Client: The target is the bacterial ribosome-binding ATPase YchF, possibly just one domain of it: MLGLISFLTAGEPEVRAWTIRRGTHAVDAAGAIHSDIRRGFIRAETVSYDHFREAGNMAKAKEKGWVRLEGKDYVVQDGDMLLFRFNV

The starting minibinder is: MSDEERAAELRASLRRYLEESAEVRESGENVSLVLDLGDGRYLLAIARPAPSGRAEDAEIDVSIERR

Modelled complex:
Amino acid sequence: MLGLISFLTAGEPEVRAWTIRRGTHAVDAAGAIHSDIRRGFIRAETVSYDHFREAGNMAKAKEKGWVRLEGKDYVVQDGDMLLFRFNV
Amino acid sequence: MSDEERAAELRASLRRYLEESAEVRESGENVSLVLDLGDGRYLLAIARPAPSGRAEDAEIDVSIERR
Repeated sequence: MLGLISFLTAGEPEVRAWTIRRGTHAVDAAGAIHSDIRRGFIRAETVSYDHFREAGNMAKAKEKGWVRLEGKDYVVQDGDMLLFRFNV
Repeated sequence: MSDEERAAELRASLRRYLEESAEVRESGENVSLVLDLGDGRYLLAIARPAPSGRAEDAEIDVSIERR
């Protein structure tokens, strides 16, 4: 059976997991959150959990060069921190 | 921590992100963050950039949604 993984969202001081199936594309993860984000998907800003913990927040991770710009076909990895950019 | 406090923190986090991400502000793109509340609900924060391009002017809405 395919395992479940979690991606994370940034909230200071607290990080919370969002559960998805292994192999889920970023656009589909966005759709699980809200259909508008799937429909208008542009990119996901992505950072690993380890880098996020070290940086403390997304803005600091971006300053350190650890934020990746991922497209809709990116396969979400367990523990990824995701921030969705989209237009409706 | 209360839902209201978590919403305020999520809003502040998203505004700080915009403050430090000029490329995002200039792009005109909406940005979202999610905070799972752990009980089948989640907070969805959406920042809509302002015409001014200033982070303090961005409209940030936080809503409670159900999975």

Consultant: Every structure and binding outcome here is a prediction from modelled complexes, not a measurement.

Client: What happens with E to W at position 23, I to F at position 46 and R to T at position 67?

Consultant: Together they are predicted to be strongly deleterious. Originally, binder E23 forms a salt bridge with target R85, while I46 and R67 rest against target F86 and W18. The variant has no reliable docking, and no single replacement can be blamed.

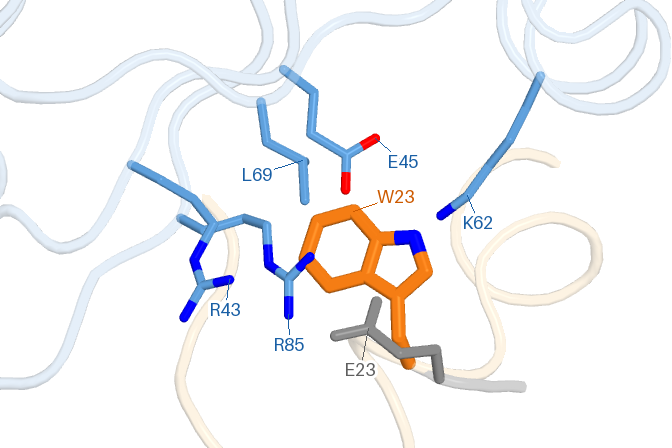
E to W at position 23, overlaid on the earlier pose near target E45, K62 and R85, with the old side chain gray, the new orange and target residues blue. Dashes in these pictures mark polar contacts in a single prediction; the text goes by what most predictions agree on, which may be fewer bonds.

Client: And E to K at position 29?

Consultant: The modelled interaction gets much weaker. E29, in a binder loop, lies against target I42 and pairs with target R43 and R85. Lysine would bring positive charge to those arginines, which probably explains why no dependable pose emerges.

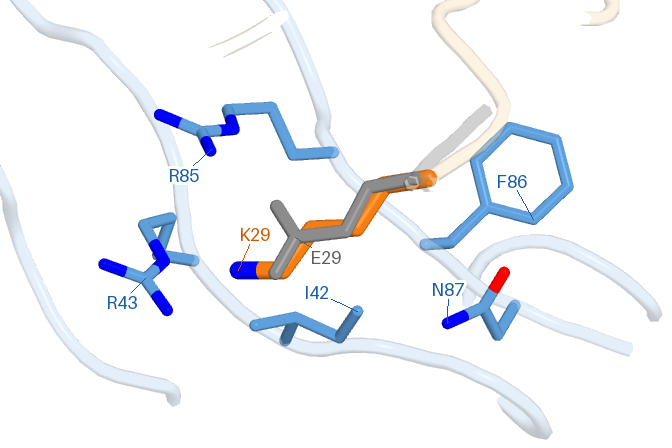
E to K at position 29, overlaid on the earlier pose near target I42, R43 and R85.

Client: How about E to M at position 9, Y to A at position 17 and D to N at position 36?

Consultant: The set is predicted to be highly deleterious, leaving the pose uncertain. Binder E9 only grazes the target, but Y17 hydrogen-bonds to target E45 and K62 and contacts M58 and L83, while binder D36 meets target R16 and W18. Losing the tyrosine is a plausible cause, though this step doesn't isolate it.

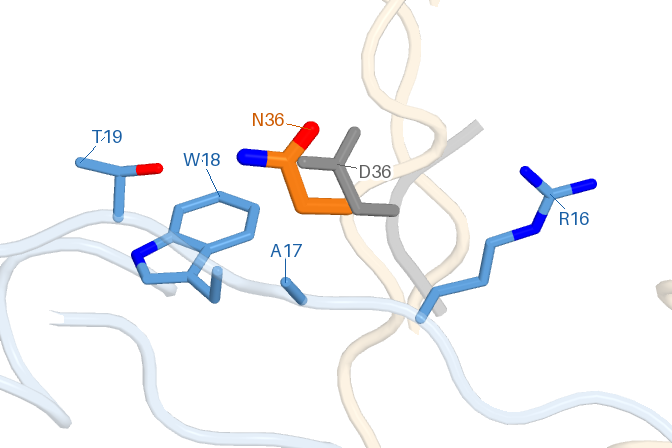
D to N at position 36, overlaid on the earlier pose near target R16 and W18.

Client: What does L to M at position 35 do?

Consultant: It weakens the modelled interaction. L35, on the binder's first strand, just brushes target T9, E14 and R16. Those faint contacts don't explain why the methionine variant cannot be placed reliably.

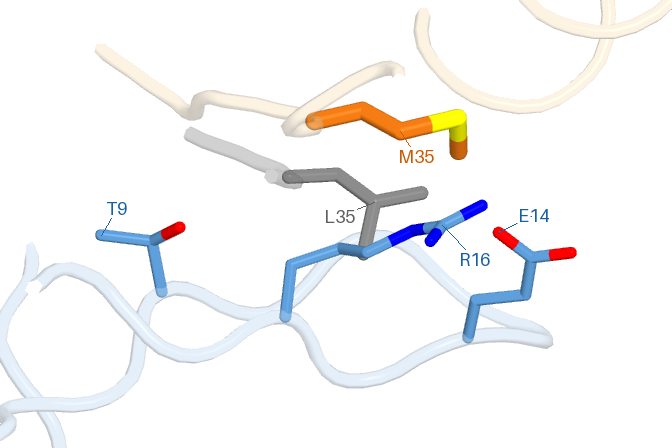
L to M at position 35, with target T9, E14 and R16.

Client: What about R to D at position 6?

Consultant: This is predicted to be beneficial and becomes the baseline. R6, on the binder's first helix, pairs with target E14 but also sits near the positive target R16. Aspartate makes no lasting contact, so relief of repulsion may contribute. Elsewhere, binder R16 and V24 gain packing on target A59 and R85, while binder Y17 loses its hydrogen bond to target K62.

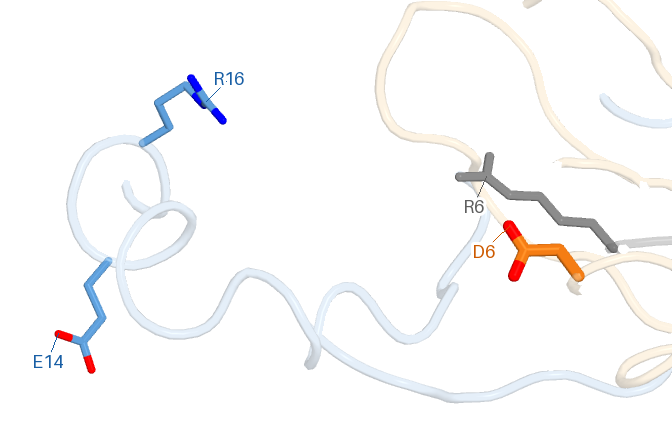
R to D at position 6, with target E14 and R16.

Client: Suppose we make E to D at position 29.

Consultant: The modelled interaction becomes far weaker. Aspartate keeps the contact with target I42 and the salt bridge to R85, even packing against that arginine. However, the binder shifts, and its R16, Y17 and V24 lose packing on target A59, E45 and R85. The shorter side chain may pull this binder out of position.

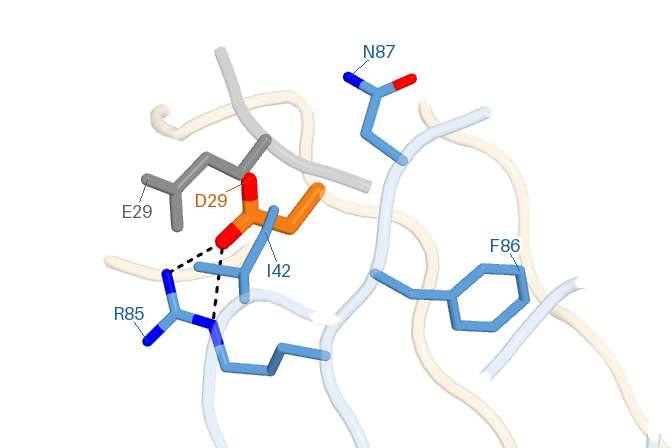
E to D at position 29, with target I42 and R85.

Client: And L to F at position 35?

Consultant: It is predicted to be deleterious. Leucine has no stable contact in the baseline, whereas the larger ring reaches target E14 and R16. Binder S13 gains a hydrogen bond to the target E12 backbone, and binder R16 leaves target A59. These contacts don't clearly account for the decline.

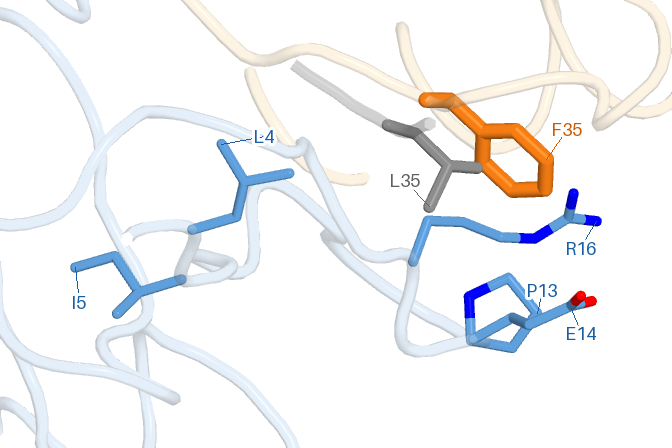
L to F at position 35, with target P13, E14 and R16.

Client: How does R to E at position 67 fare?

Consultant: A large weakening is predicted, with no trustworthy pose. R67, the binder's last residue, makes no persistent target contact in this baseline, so the contacts offer no explanation.

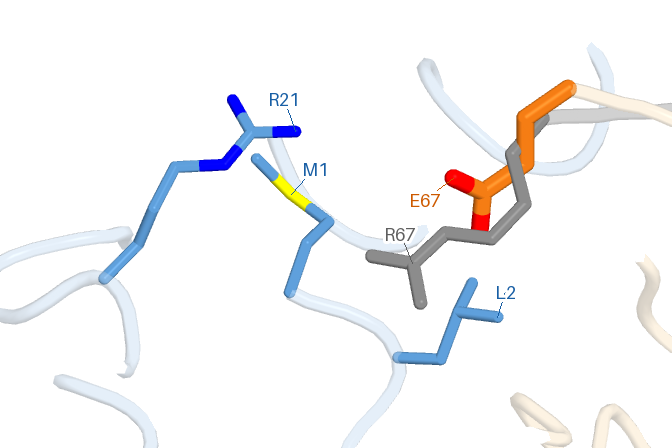
R to E at position 67, overlaid on the earlier pose near target M1, L2 and R21.

Client: What about Y to E at position 17?

Consultant: That is predicted to be strongly deleterious, and the docking becomes unreliable. From the binder's first helix, Y17 hydrogen-bonds to target E45 and nestles against M58, K62 and L83. Glutamate probably fails to replace the ring's packing, and it would put an acid beside target E45.

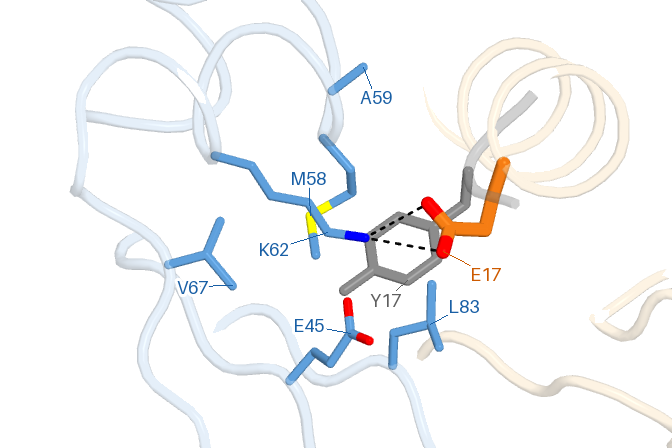
Y to E at position 17, with target E45, M58, K62 and L83.

Client: And E to Q at position 23?

Consultant: The modelled interaction gets weaker. E23, on the binder's second helix, now forms a salt bridge with target K62. Glutamine is similar in size but uncharged and holds no contact, suggesting that the charge matters. Binder R16 also loses its packing on target A59.

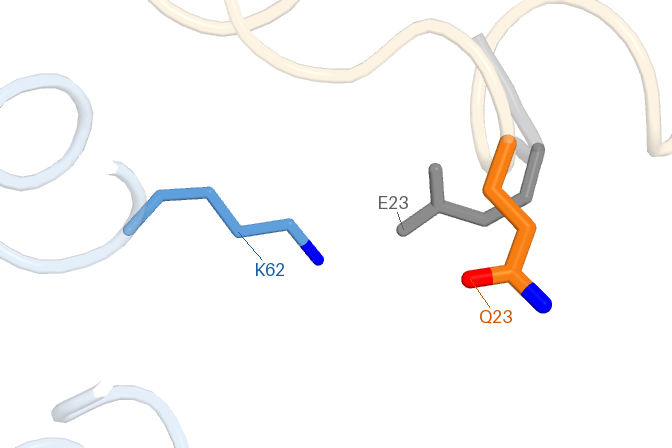
E to Q at position 23, with target K62.

Client: What comes of N to M at position 30, L to Q at position 33 and L to F at position 35?

Consultant: The modelled interaction gets stronger, and all three enter the baseline. On the binder's first strand, M30 keeps asparagine's backbone pairing and packing with target F86 and extends to V88, a good match for a nonpolar side chain. Binder Q33 trades leucine's contact with target M81 for packing and a hydrogen bond at the A10 backbone. Binder F35 again reaches target E14 and R16. Since F35 alone is unfavorable, its companions probably supply or enable the gain.

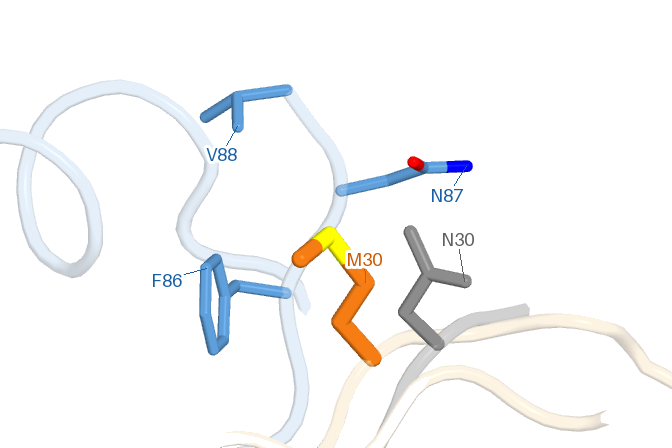
N to M at position 30, with target F86, N87 and V88.

Client: How about E to Y at position 29?

Consultant: The prediction is strongly deleterious, without a credible pose. A bulky, neutral tyrosine cannot reproduce the glutamate's salt bridge to target R85, and it may fit poorly against target I42.

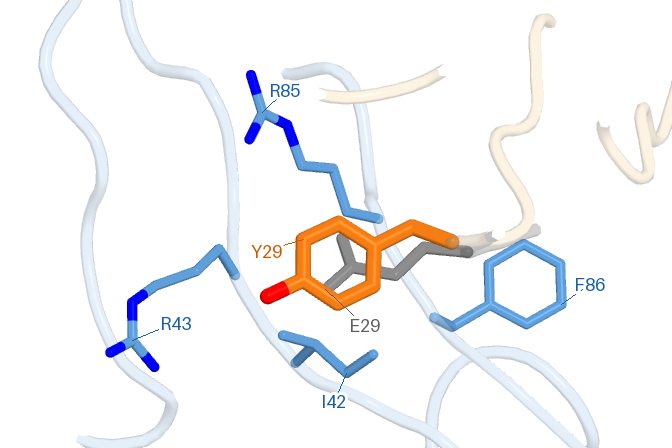
E to Y at position 29, with target I42, R43 and R85.

Client: What does E to D at position 29 do on this baseline?

Consultant: Here it is predicted to be beneficial, and it is kept. Aspartate retains the target I42 contact and R85 salt bridge, adding packing on R85 and a hydrogen bond to N87. Binder L14 gains contact with target L83, and binder Y17 with target M58 and K62. Only positions 30, 33 and 35 differ from the earlier attempt, so the altered strand presumably accommodates the shorter acid.

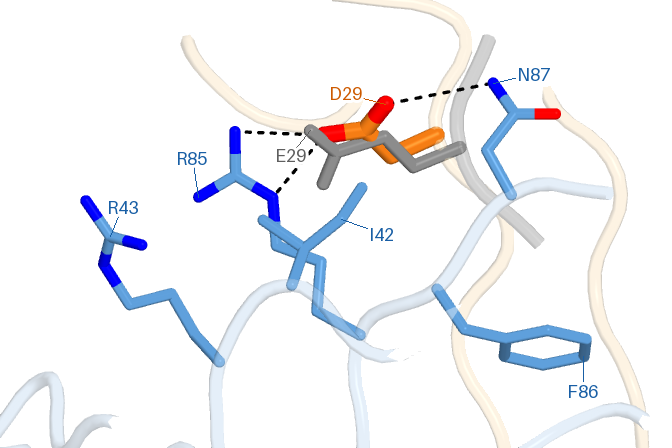
E to D at position 29, with target I42, R85 and N87.

Client: And D to R at position 6, G to Q at position 53 and R to E at position 67?

Consultant: The combination strengthens the modelled interaction and becomes the baseline. Binder positions 6 and 53 have no stable target contact before or after. Position 67 exchanges packing on target W18 for packing and a salt bridge with target R16, which binder D36 now pairs with too. Surrounding that arginine with acids may help, but the credit is unresolved, and E67 alone is very unfavorable on an earlier baseline.

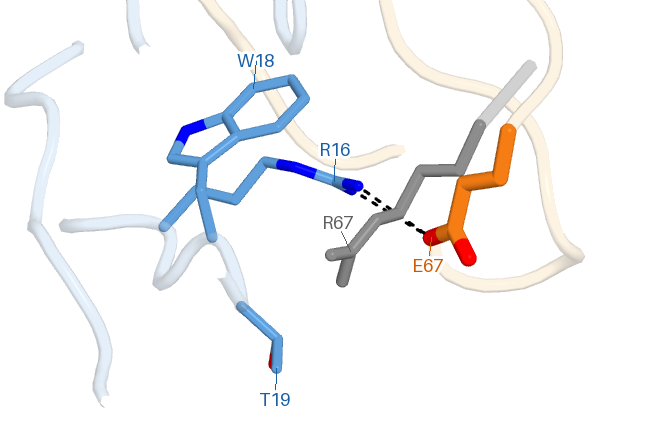
R to E at position 67, with target R16 and W18.

Client: What about L to Q at position 44?

Consultant: It is predicted to be deleterious. Either side chain, on the binder's second strand, lies against target H34, but polar glutamine may suit that ring and the nearby isoleucines less well. Binder E65 also loses contact with target H34, and gains elsewhere, including a salt bridge from binder R6 to target E14, apparently don't compensate.

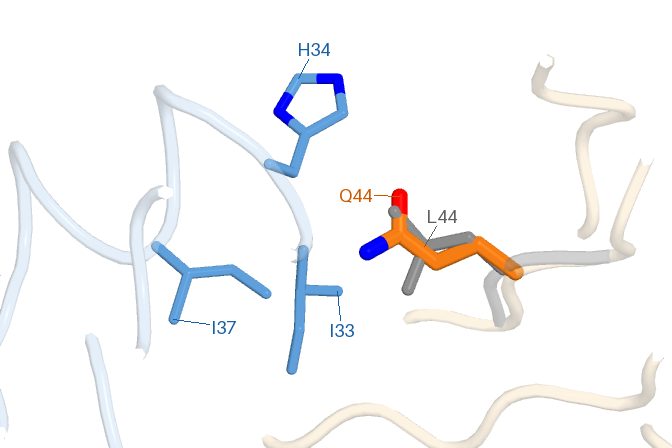
L to Q at position 44, with target I33, H34 and I37.

Client: Suppose we combine Y to R at position 17, D to N at position 29 and D to R at position 36.

Consultant: The modelled interaction weakens greatly, and no convincing pose remains. The binder gives up the tyrosine that meets target E45 and L83, along with the acids paired with target R85 and R16. Its new R36 could also repel target R16. Any of these might contribute.

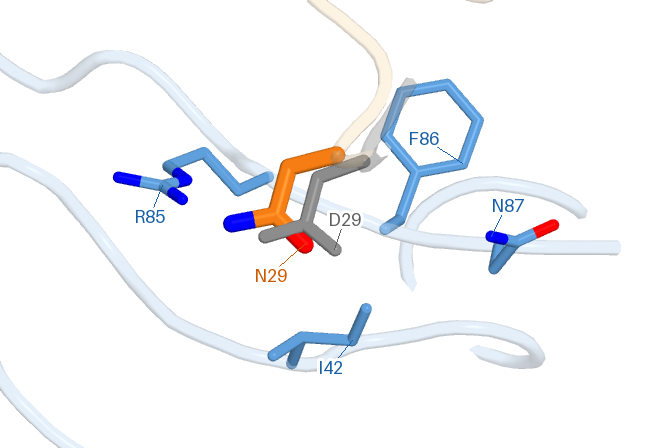
D to N at position 29, overlaid on the earlier pose near target I42, R85 and N87.

Client: And Q to L at position 33?

Consultant: Restoring leucine is predicted to be highly deleterious, with uncertain docking. Binder Q33 rests against target G11, where exposed backbone may favor a polar neighbor. Earlier baselines tolerate leucine, so this preference seems to depend on the other replacements.

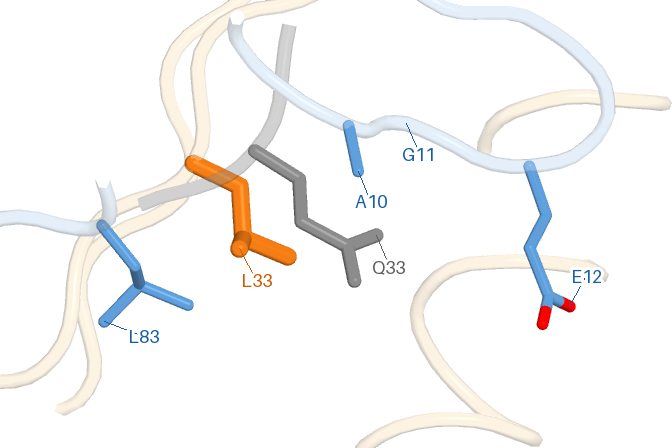
Q to L at position 33, overlaid on the earlier pose near target A10, G11 and E12.

Client: What happens with E to L at position 23, M to Y at position 30 and E to D at position 65?

Consultant: The modelled interaction gets much weaker, and the binder has no dependable placement. The set removes binder E23's salt bridge to target K62, puts a rigid ring where M30 fits along target F86, N87 and V88, and shortens the side chain touching target H34. Their separate effects are unknown.

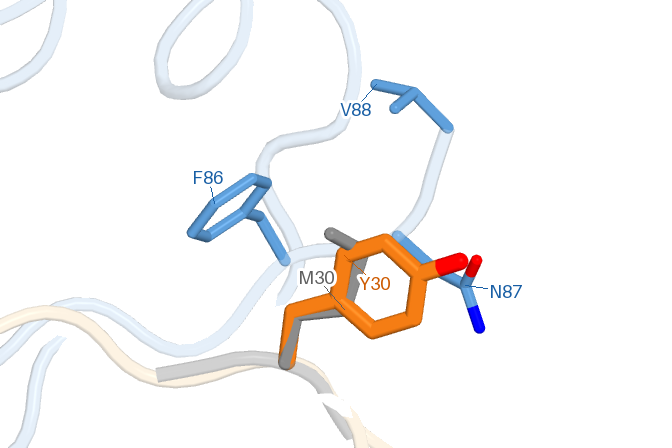
M to Y at position 30, with target F86, N87 and V88.

Client: Which design comes out best overall?

Consultant: The baseline carrying D29, M30, Q33, F35, Q53 and E67, with R6 restored, has a confidently modelled interface and is predicted to bind far better than the start: MSDEERAAELRASLRRYLEESAEVRESGDMVSQVFDLGDGRYLLAIARPAPSQRAEDAEIDVSIERE

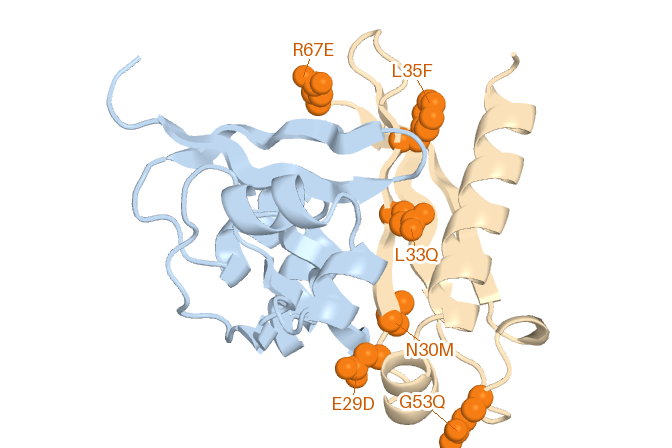
The final complex, with the target pale blue, the binder pale orange and side chains that differ from the start as orange spheres.

Client: So what does this target want from a binder?

Consultant: The predictions favor acids facing its basic residues: binder position 29 at target R85, 23 at K62, and 36 and 67 at R16, though the evidence for that last pair comes from combined replacements. They also favor binder Y17 against target E45 and L83, and nonpolar L44 against target H34. The best design pairs its backbone with target F86 at position 30, where methionine reaches V88, and places polar Q33 beside target G11.

The predictions argue against lysine or tyrosine at binder position 29, an acid at 17, removing the charge at 23, and glutamine at 44. D29, F35 and E67 are favored only in context, so each needs judging together with the rest of the binder.